A nanobody against the Fe2OG dioxygenase domain of Patl_2273

A site built from strands and loops poses two chemical problems at once: its exposed backbone needs hydrogen-bond partners, and its mixture of aromatic and charged side chains needs a complementary surface. Here the site lies on the Fe2OG dioxygenase domain of the PKHD-type hydroxylase Patl_2273 from Pseudoalteromonas atlantica, and the binder is a 124-residue nanobody. Every structure is predicted, and every binding outcome is inferred from those predictions, with nothing measured.

Target sequence: KIYPPKFNRYQGGEHYGLHVDASVMPIPNSHQMLRTDLSATLFLSEPKTYDGGELSIETQFGLQQIKLNAGSVILYPANSLHQVNPVTKGRRTASFFWIES

Starting nanobody: QVQLVESGGGLVQAGGSLRLSCAASGFTSSTDTDAWFRRAPGKEREFVAAIISNGGSTYYTDSVKGRFTISRDHAKNTVSLQMNSLRPEDTAVYYCARFRNGIILLQDGQYDYWGQGTRVTVSA

Structure prediction before any mutation:
Amino acid sequence: KIYPPKFNRYQGGEHYGLHVDASVMPIPNSHQMLRTDLSATLFLSEPKTYDGGELSIETQFGLQQIKLNAGSVILYPANSLHQVNPVTKGRRTASFFWIES
Amino acid sequence: QVQLVESGGGLVQAGGSLRLSCAASGFTSSTDTDAWFRRAPGKEREFVAAIISNGGSTYYTDSVKGRFTISRDHAKNTVSLQMNSLRPEDTAVYYCARFRNGIILLQDGQYDYWGQGTRVTVSA
Repeated sequence: KIYPPKFNRYQGGEHYGLHVDASVMPIPNSHQMLRTDLSATLFLSEPKTYDGGELSIETQFGLQQIKLNAGSVILYPANSLHQVNPVTKGRRTASFFWIES
Repeated sequence: QVQLVESGGGLVQAGGSLRLSCAASGFTSSTDTDAWFRRAPGKEREFVAAIISNGGSTYYTDSVKGRFTISRDHAKNTVSLQMNSLRPEDTAVYYCARFRNGIILLQDGQYDYWGQGTRVTVSA
């Protein structure tokens, strides 16, 4: 079960600070709830086209900085502490969604 | 049935102030992002400001920074937009939106719940 994907575009120093995602989300236009077992980020901008904008995730193996090619997706636990670093040049477009496994 | 209802729009002279309110009803308790968007005549709807219910983090579009303040009254389940130093270019229909997660979404159409809008007219 997958939450309908969302899109966000950051530029001009925009960022998203350290957080964990909500553990349960109501599905729009439905009486159903989704348990957010996994968060997903699909990168839509080529990394060479923007500065900053790394997805920073705290894992059991330390802090991981992730900036993948356009078309790549990363899955990570929704309860992971993470952030998007400021985008200081260019534009970072990504899609994100949640998965109940 | 969940609902967002905006209020507080009207006619105001340039330099004046106006306070918009958005009443939320029917929503279960959750971490939410509440946002204001606006649509000026002949233009696409654009992001104005957002606030996350947990922690109170806020974001503002550049054209309103220092003039507009978004705030949330948890007890009343309302979100307000205090608009000061209004300019004619702030004339628009203002819409309240909610996303049922603590993520600020900057693009139109990404929030799941929307109000019907309240009209603000700023005269020269």

Numbering runs sequentially along each chain and follows no antibody scheme. The starting nanobody meets the target mainly through CDR3 residues 99 to 112. Each round compares a variant with the parent sequence, meaning the best design so far.

Round 1 makes I104N+L105N in CDR3. I104 forms a backbone hydrogen bond with target N8, while L105 rests against target K6 and F96. Predicted affinity falls, and the variant has no reliable pose. Polar amides may be poor replacements for these aliphatic side chains, though the two effects cannot be separated.

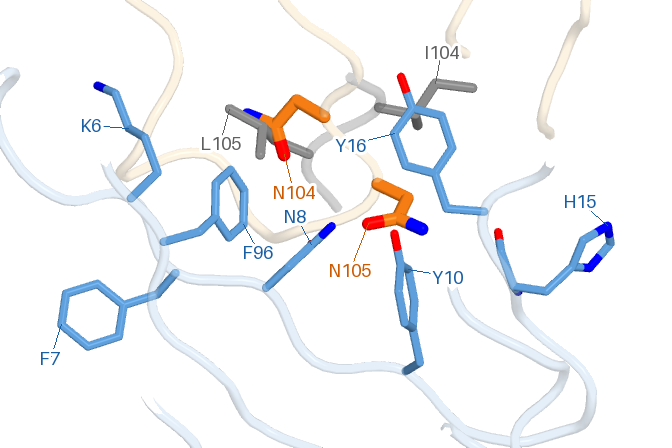
I104N+L105N is laid onto the parent's pose near target K6, N8 and F96, with old side chains gray, new ones orange and target residues blue. In every panel, a dashed line is a polar contact in that particular model; a bond that most other predictions lack is treated as absent in the text.

Round 2 tries Y59K+I104M. Y59, in CDR2, has no consistent target contact, and I104 bonds through its backbone to target N8. This variant is expected to be a much weaker binder. Its position on the target is uncertain, so contacts cannot explain the loss.

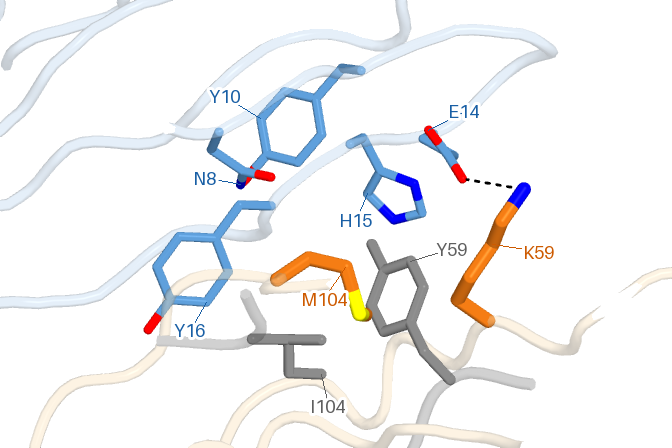
Y59K+I104M is shown with target N8, Y10, E14 and Y16.

In round 3, G102F+Y113V replaces a glycine whose backbone bonds to target Y16 and a tyrosine that grazes target P26 and P28. Predicted affinity falls steeply, and no dependable complex emerges. Either substitution could alter the shape of CDR3, and this pair alone cannot show which matters.

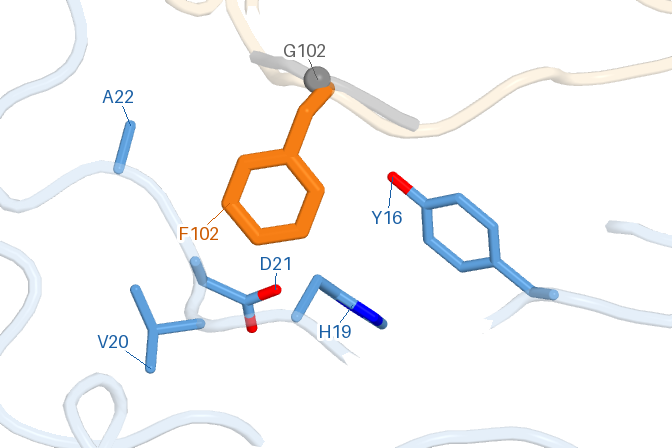
G102F is overlaid on the parent's pose beside target Y16, V20, D21 and A22.

Round 4 combines F99L+L105Q. F99 sits among target Y3, K6, M25 and W98, and L105 touches target K6 and F96. The nanobody is predicted to bind far more weakly and cannot be placed with confidence. Shrinking one side chain while making the other polar probably leaves this largely hydrophobic surface poorly covered.

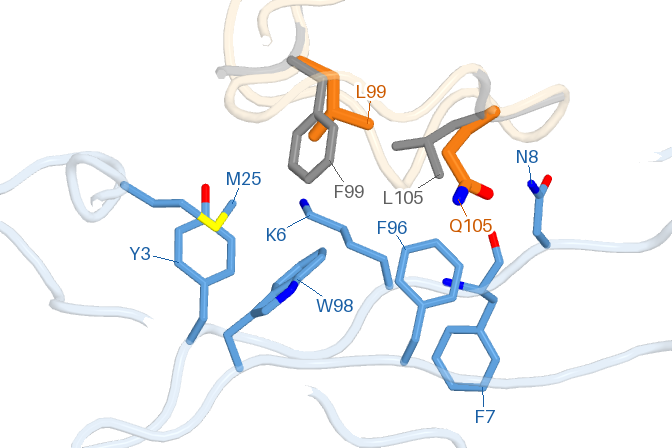
F99L+L105Q is laid onto the parent's pose among target Y3, K6, M25, F96 and W98.

Round 5 introduces G102F+I103H. Both original residues make backbone hydrogen bonds to target Y16, and I103 also lies against target Y16, F96 and W98. Predicted affinity rises, and the variant becomes the parent sequence. Both backbone bonds persist, F102 reaches target A22, and H103 keeps target Y16 and F96. Elsewhere, binder T31, N101 and I104 gain contact with target A22, W98 and Y16, respectively, while binder L105 leaves target K6. The pair seems to seat the loop better, though neither substitution earns separate credit. Phenylalanine at 102 is evidently acceptable in this company, despite round 3.

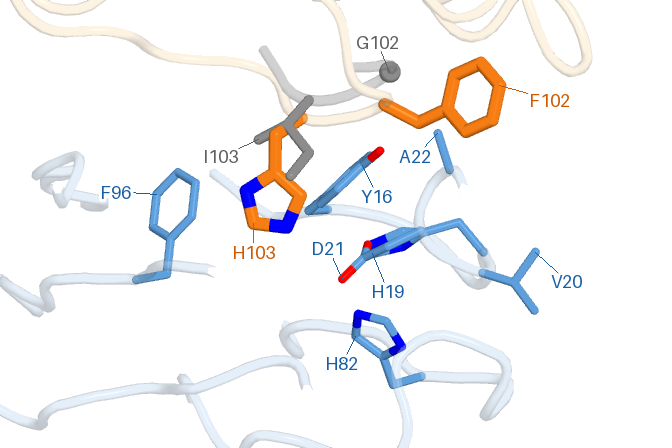
G102F+I103H is shown with target Y16, A22 and F96.

Round 6 turns to R100N+Y113Q. R100 leans on target P26, and Y113 only brushes target P26 and P28. The result is expected to be a weaker binder. N100 still meets the proline, whereas Q113 has no lasting contact. These small differences do not clearly account for the decline.

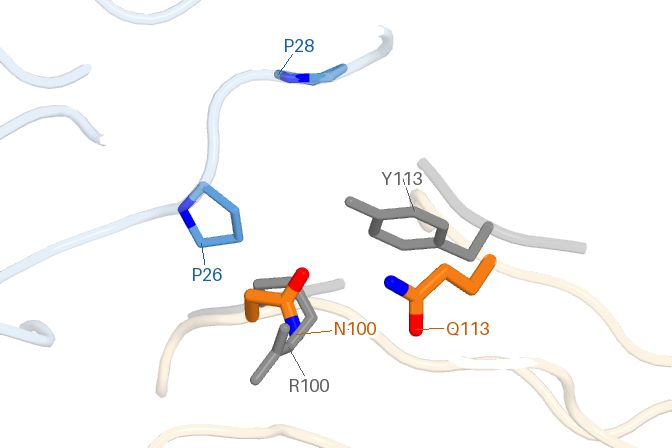
R100N+Y113Q appears beside target P26 and P28.

Round 7 changes the same arginine, next to target P26, through R100W alone. Predicted affinity falls. Tryptophan retains the proline contact, but binder F102 parts from target A22, and binder Y59 loses a contact it has in the parent sequence with target E14. The bulky ring may shift the nanobody's seating.

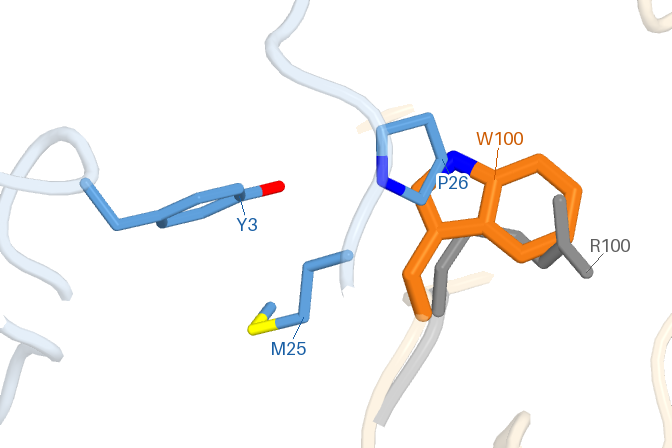
R100W is shown with target Y3, M25 and P26.

Round 8 offers target P26 a smaller ring in place of the arginine, with R100F. This variant is also predicted to bind more weakly. F100 touches the proline and binder F27 gains target P26 and M33, yet the same two contacts disappear as in round 7. Aromatic rings often pair well with proline, but arginine's flexibility or charge appears to suit this position better.

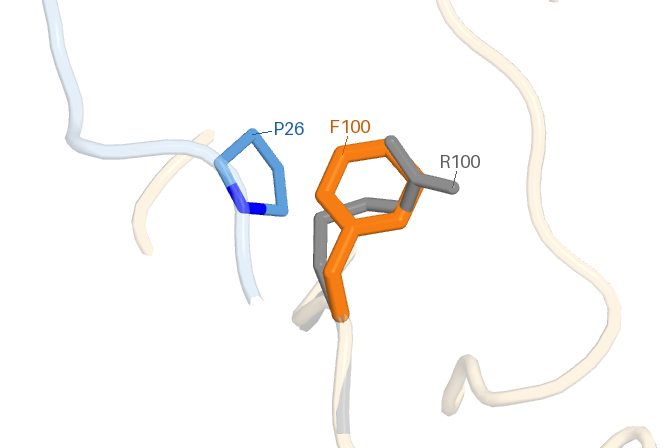
R100F is drawn beside target P26.

Round 9 makes F102D+H103L. F102 contacts target A22, H103 contacts target Y16 and F96, and both bond to that tyrosine through the backbone. Predicted affinity falls. The backbone bonds survive and L103 adds target W98, but D102 loses the alanine contact, while binder N101 and L105 lose target W98 and F96, respectively. Trading a ring for a carboxylate near target D21 is a plausible cost, although the leucine may contribute.

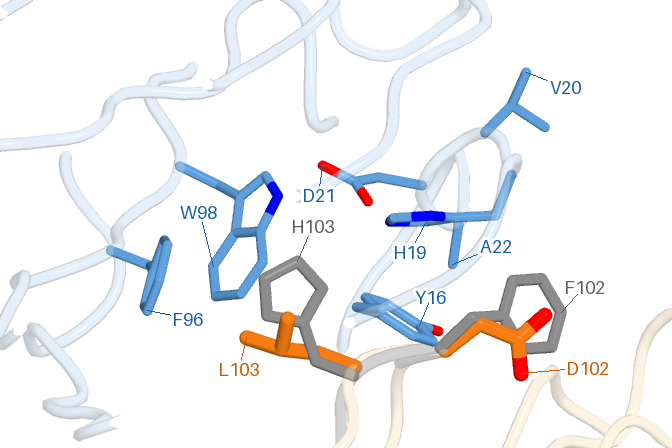
F102D+H103L appears with target Y16, D21, A22, F96 and W98.

In round 10, F102W enlarges the ring that rests on target A22. The nanobody is predicted to bind more tightly, and the substitution is carried forward. W102 keeps the backbone bond to target Y16 and spreads across target V20, D21 and A22. Binder Y59 moves from target E14 to Y16 and hydrogen-bonds to the backbone of target G17. The broader indole probably covers this target loop more completely.

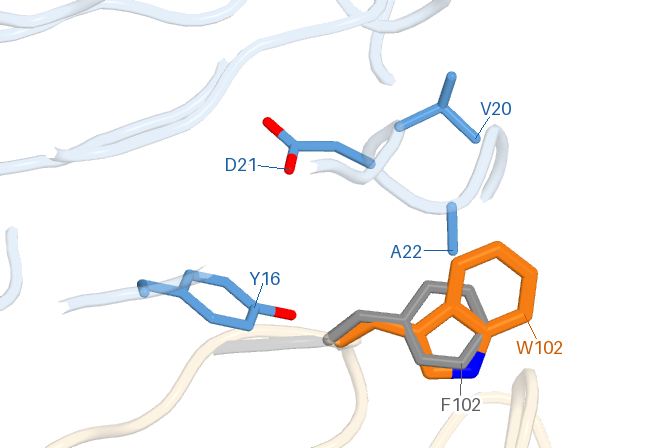
F102W is shown against target Y16, V20, D21 and A22.

Round 11 tests N101G. The asparagine hydrogen-bonds to the backbone of target A22 and touches target A22, M25 and W98. Without it, the design is expected to be a weaker binder. G101 scarcely reaches target M25, binder T31 loses target A22, and binder I52 and Y59 lose target Y16. New hydrogen bonds from binder Y59 and I104 to target H15 and Y16 apparently fail to compensate.

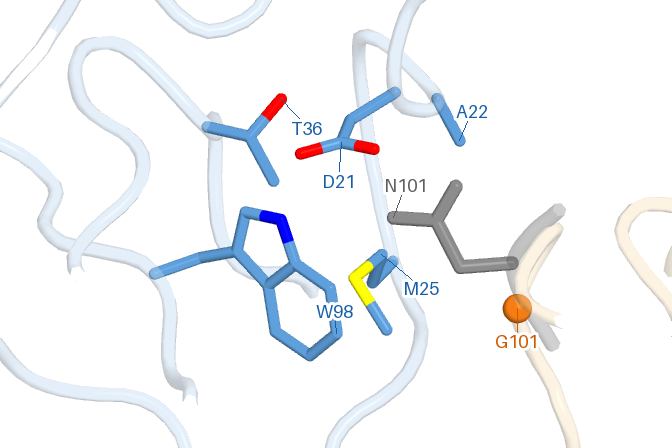
N101G is drawn with target A22, M25 and W98.

Round 12 makes H103A, at the ring lying against target Y16 and F96. Predicted affinity falls sharply. A103 makes a backbone bond to target Y16 and still touches target F96, but no longer packs against the tyrosine. A methyl group is probably too small to fill the space between these aromatic residues.

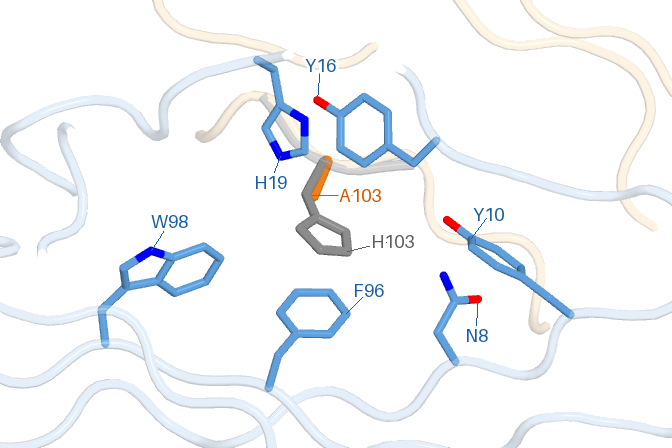
H103A appears among target Y16, F96 and W98.

Round 13 pairs W102F+Q110W. W102 covers target V20 through A22, while Q110 bonds through its backbone to target K6, hydrogen-bonds to the backbone of target F7 and lies against that residue. The variant is predicted to bind much more weakly, with no trustworthy pose. Reversing round 10 likely explains part of the loss, and tryptophan may also fail to reproduce glutamine's bonding to the strand.

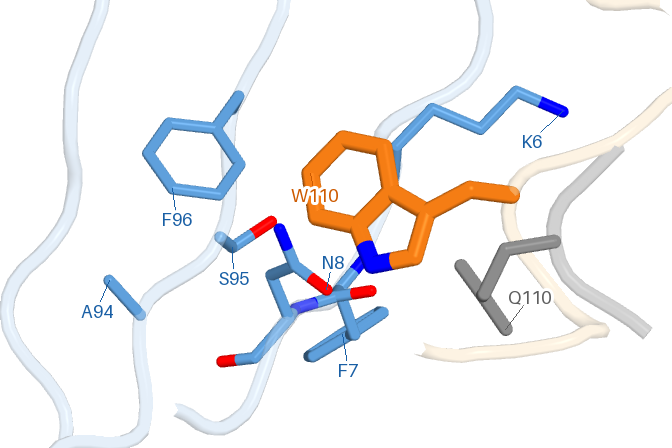
Q110W is overlaid on the parent's pose near target K6, F7 and N8.

Round 14 applies N101G+L106Y. N101 contacts target A22, M25 and W98, while L106 has a backbone bond to target N8 and rests on target Y10 and E14. This design is expected to be a stronger binder, and both substitutions enter the parent sequence. Y106 preserves the leucine's contacts and adds a hydrogen bond to the backbone of target H15. G101 only skims target M25, and binder T31, W102 and D112 lose their links to target A22, V20 and Y3, respectively. Because N101G alone lowers predicted affinity in the same parent, the gain points to L106Y, presumably through its hydroxyl group.

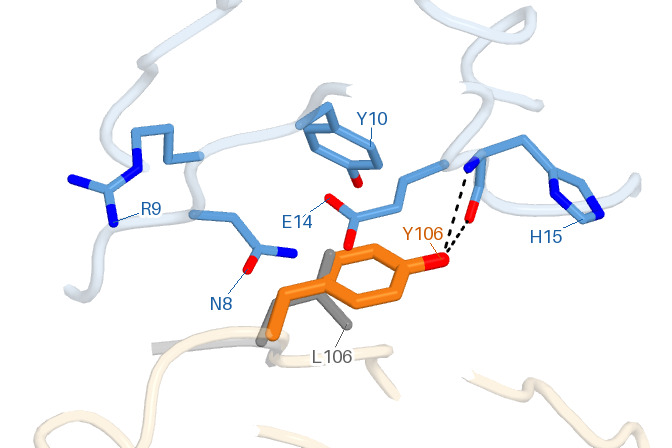
L106Y is shown with target N8, Y10, E14 and H15.

Round 15 makes F99R+H103L. F99 contacts target Y3, K6, M25 and W98, and H103 now touches target Y16, F96 and W98. There is a large fall in predicted affinity, and the pose is unresolved. Arginine would bring positive charge into a hydrophobic patch beside a target lysine, although H103L also appears in the unfavorable pair of round 9.

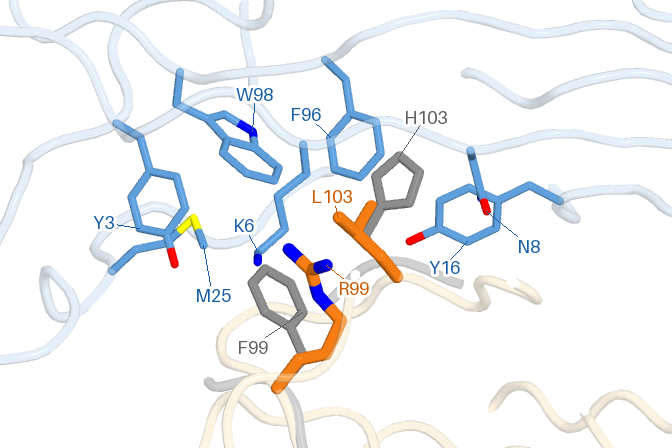
F99R+H103L is laid onto the parent's pose among target Y3, K6, Y16, M25, F96 and W98.

Round 16 tries I104W+D112A. I104 bonds through its backbone to target N8 and touches target Y16, while D112 forms a salt bridge with target K6. The nanobody is expected to be a far weaker binder, and no convincing complex is found. Alanine cannot keep the salt bridge and tryptophan may crowd the strand, so either could be responsible.

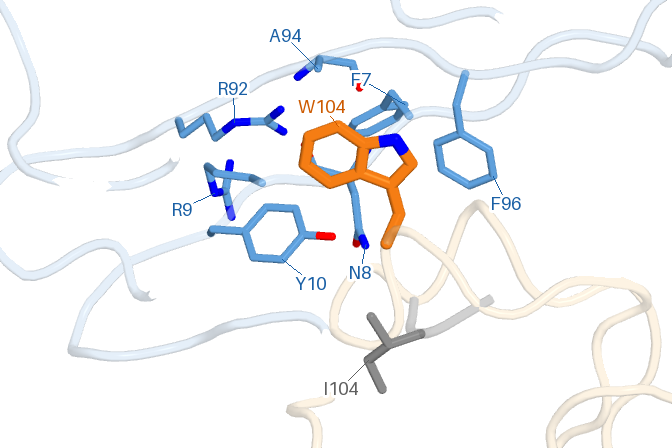
I104W is overlaid on the parent's pose near target N8, Y10 and F96.

Round 17 combines Y59S+G101D. Y59 lies against target H15 and Y16 and bonds to the backbone of target G17, while G101 grazes target M25. Predicted affinity falls markedly. S59 holds no stable contact. D101 touches target M25 and bonds to the backbone of target A22, but sits close to the like charge of target D21. Neighboring contacts rearrange, with binder W102, H103 and I104 each losing some packing. Charge repulsion and removal of the tyrosine are both plausible causes.

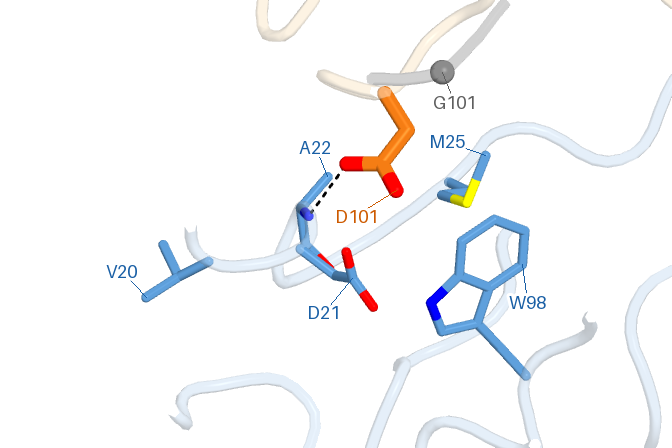
G101D is drawn with target D21, A22 and M25.

The best design overall is that of round 14. It differs from the start by N101G+G102W+I103H+L106Y and is predicted to bind far more tightly, with a confidently modelled interface.

Final nanobody: QVQLVESGGGLVQAGGSLRLSCAASGFTSSTDTDAWFRRAPGKEREFVAAIISNGGSTYYTDSVKGRFTISRDHAKNTVSLQMNSLRPEDTAVYYCARFRGWHILYQDGQYDYWGQGTRVTVSA

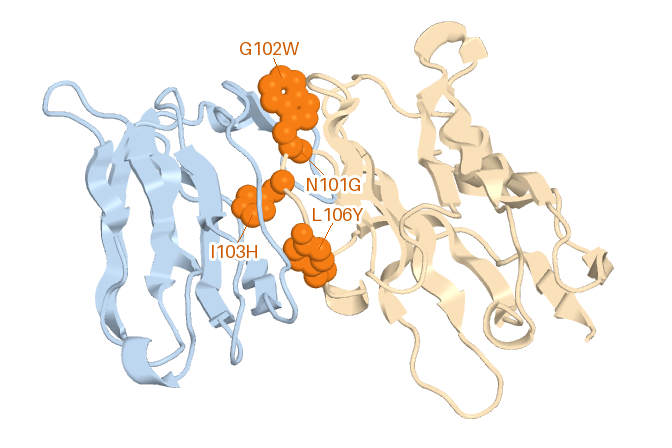
The whole final complex shows the target in pale blue and the binder in pale orange, with side chains that differ from the start as orange spheres.

The predictions favor a CDR3 that combines backbone hydrogen bonding with well-placed rings. Binder positions 102, 104, 106 and 110 supply backbone bonds to target Y16, N8 and K6. The clearest side-chain preferences are tryptophan at 102 over the target A22 loop, histidine over alanine at 103 among the target's aromatics, tyrosine at 106 reaching the backbone of target H15, and arginine at 100 beside target P26. Although the best design has glycine at 101, the single substitution favors asparagine, which remains untested alongside binder Y106.

Paired substitutions give less direct support for keeping the binder's aromatic F99 and Y59, aliphatic I104 and L105, hydrogen-bonding Q110, and acidic D112 opposite target K6. In the binder, the predictions argue against aromatic residues at 100 and truncation at 103 and, more tentatively, against positive charge at 99, negative charge at 101 or 102, polar amides at 105, and added bulk at 104 or 110.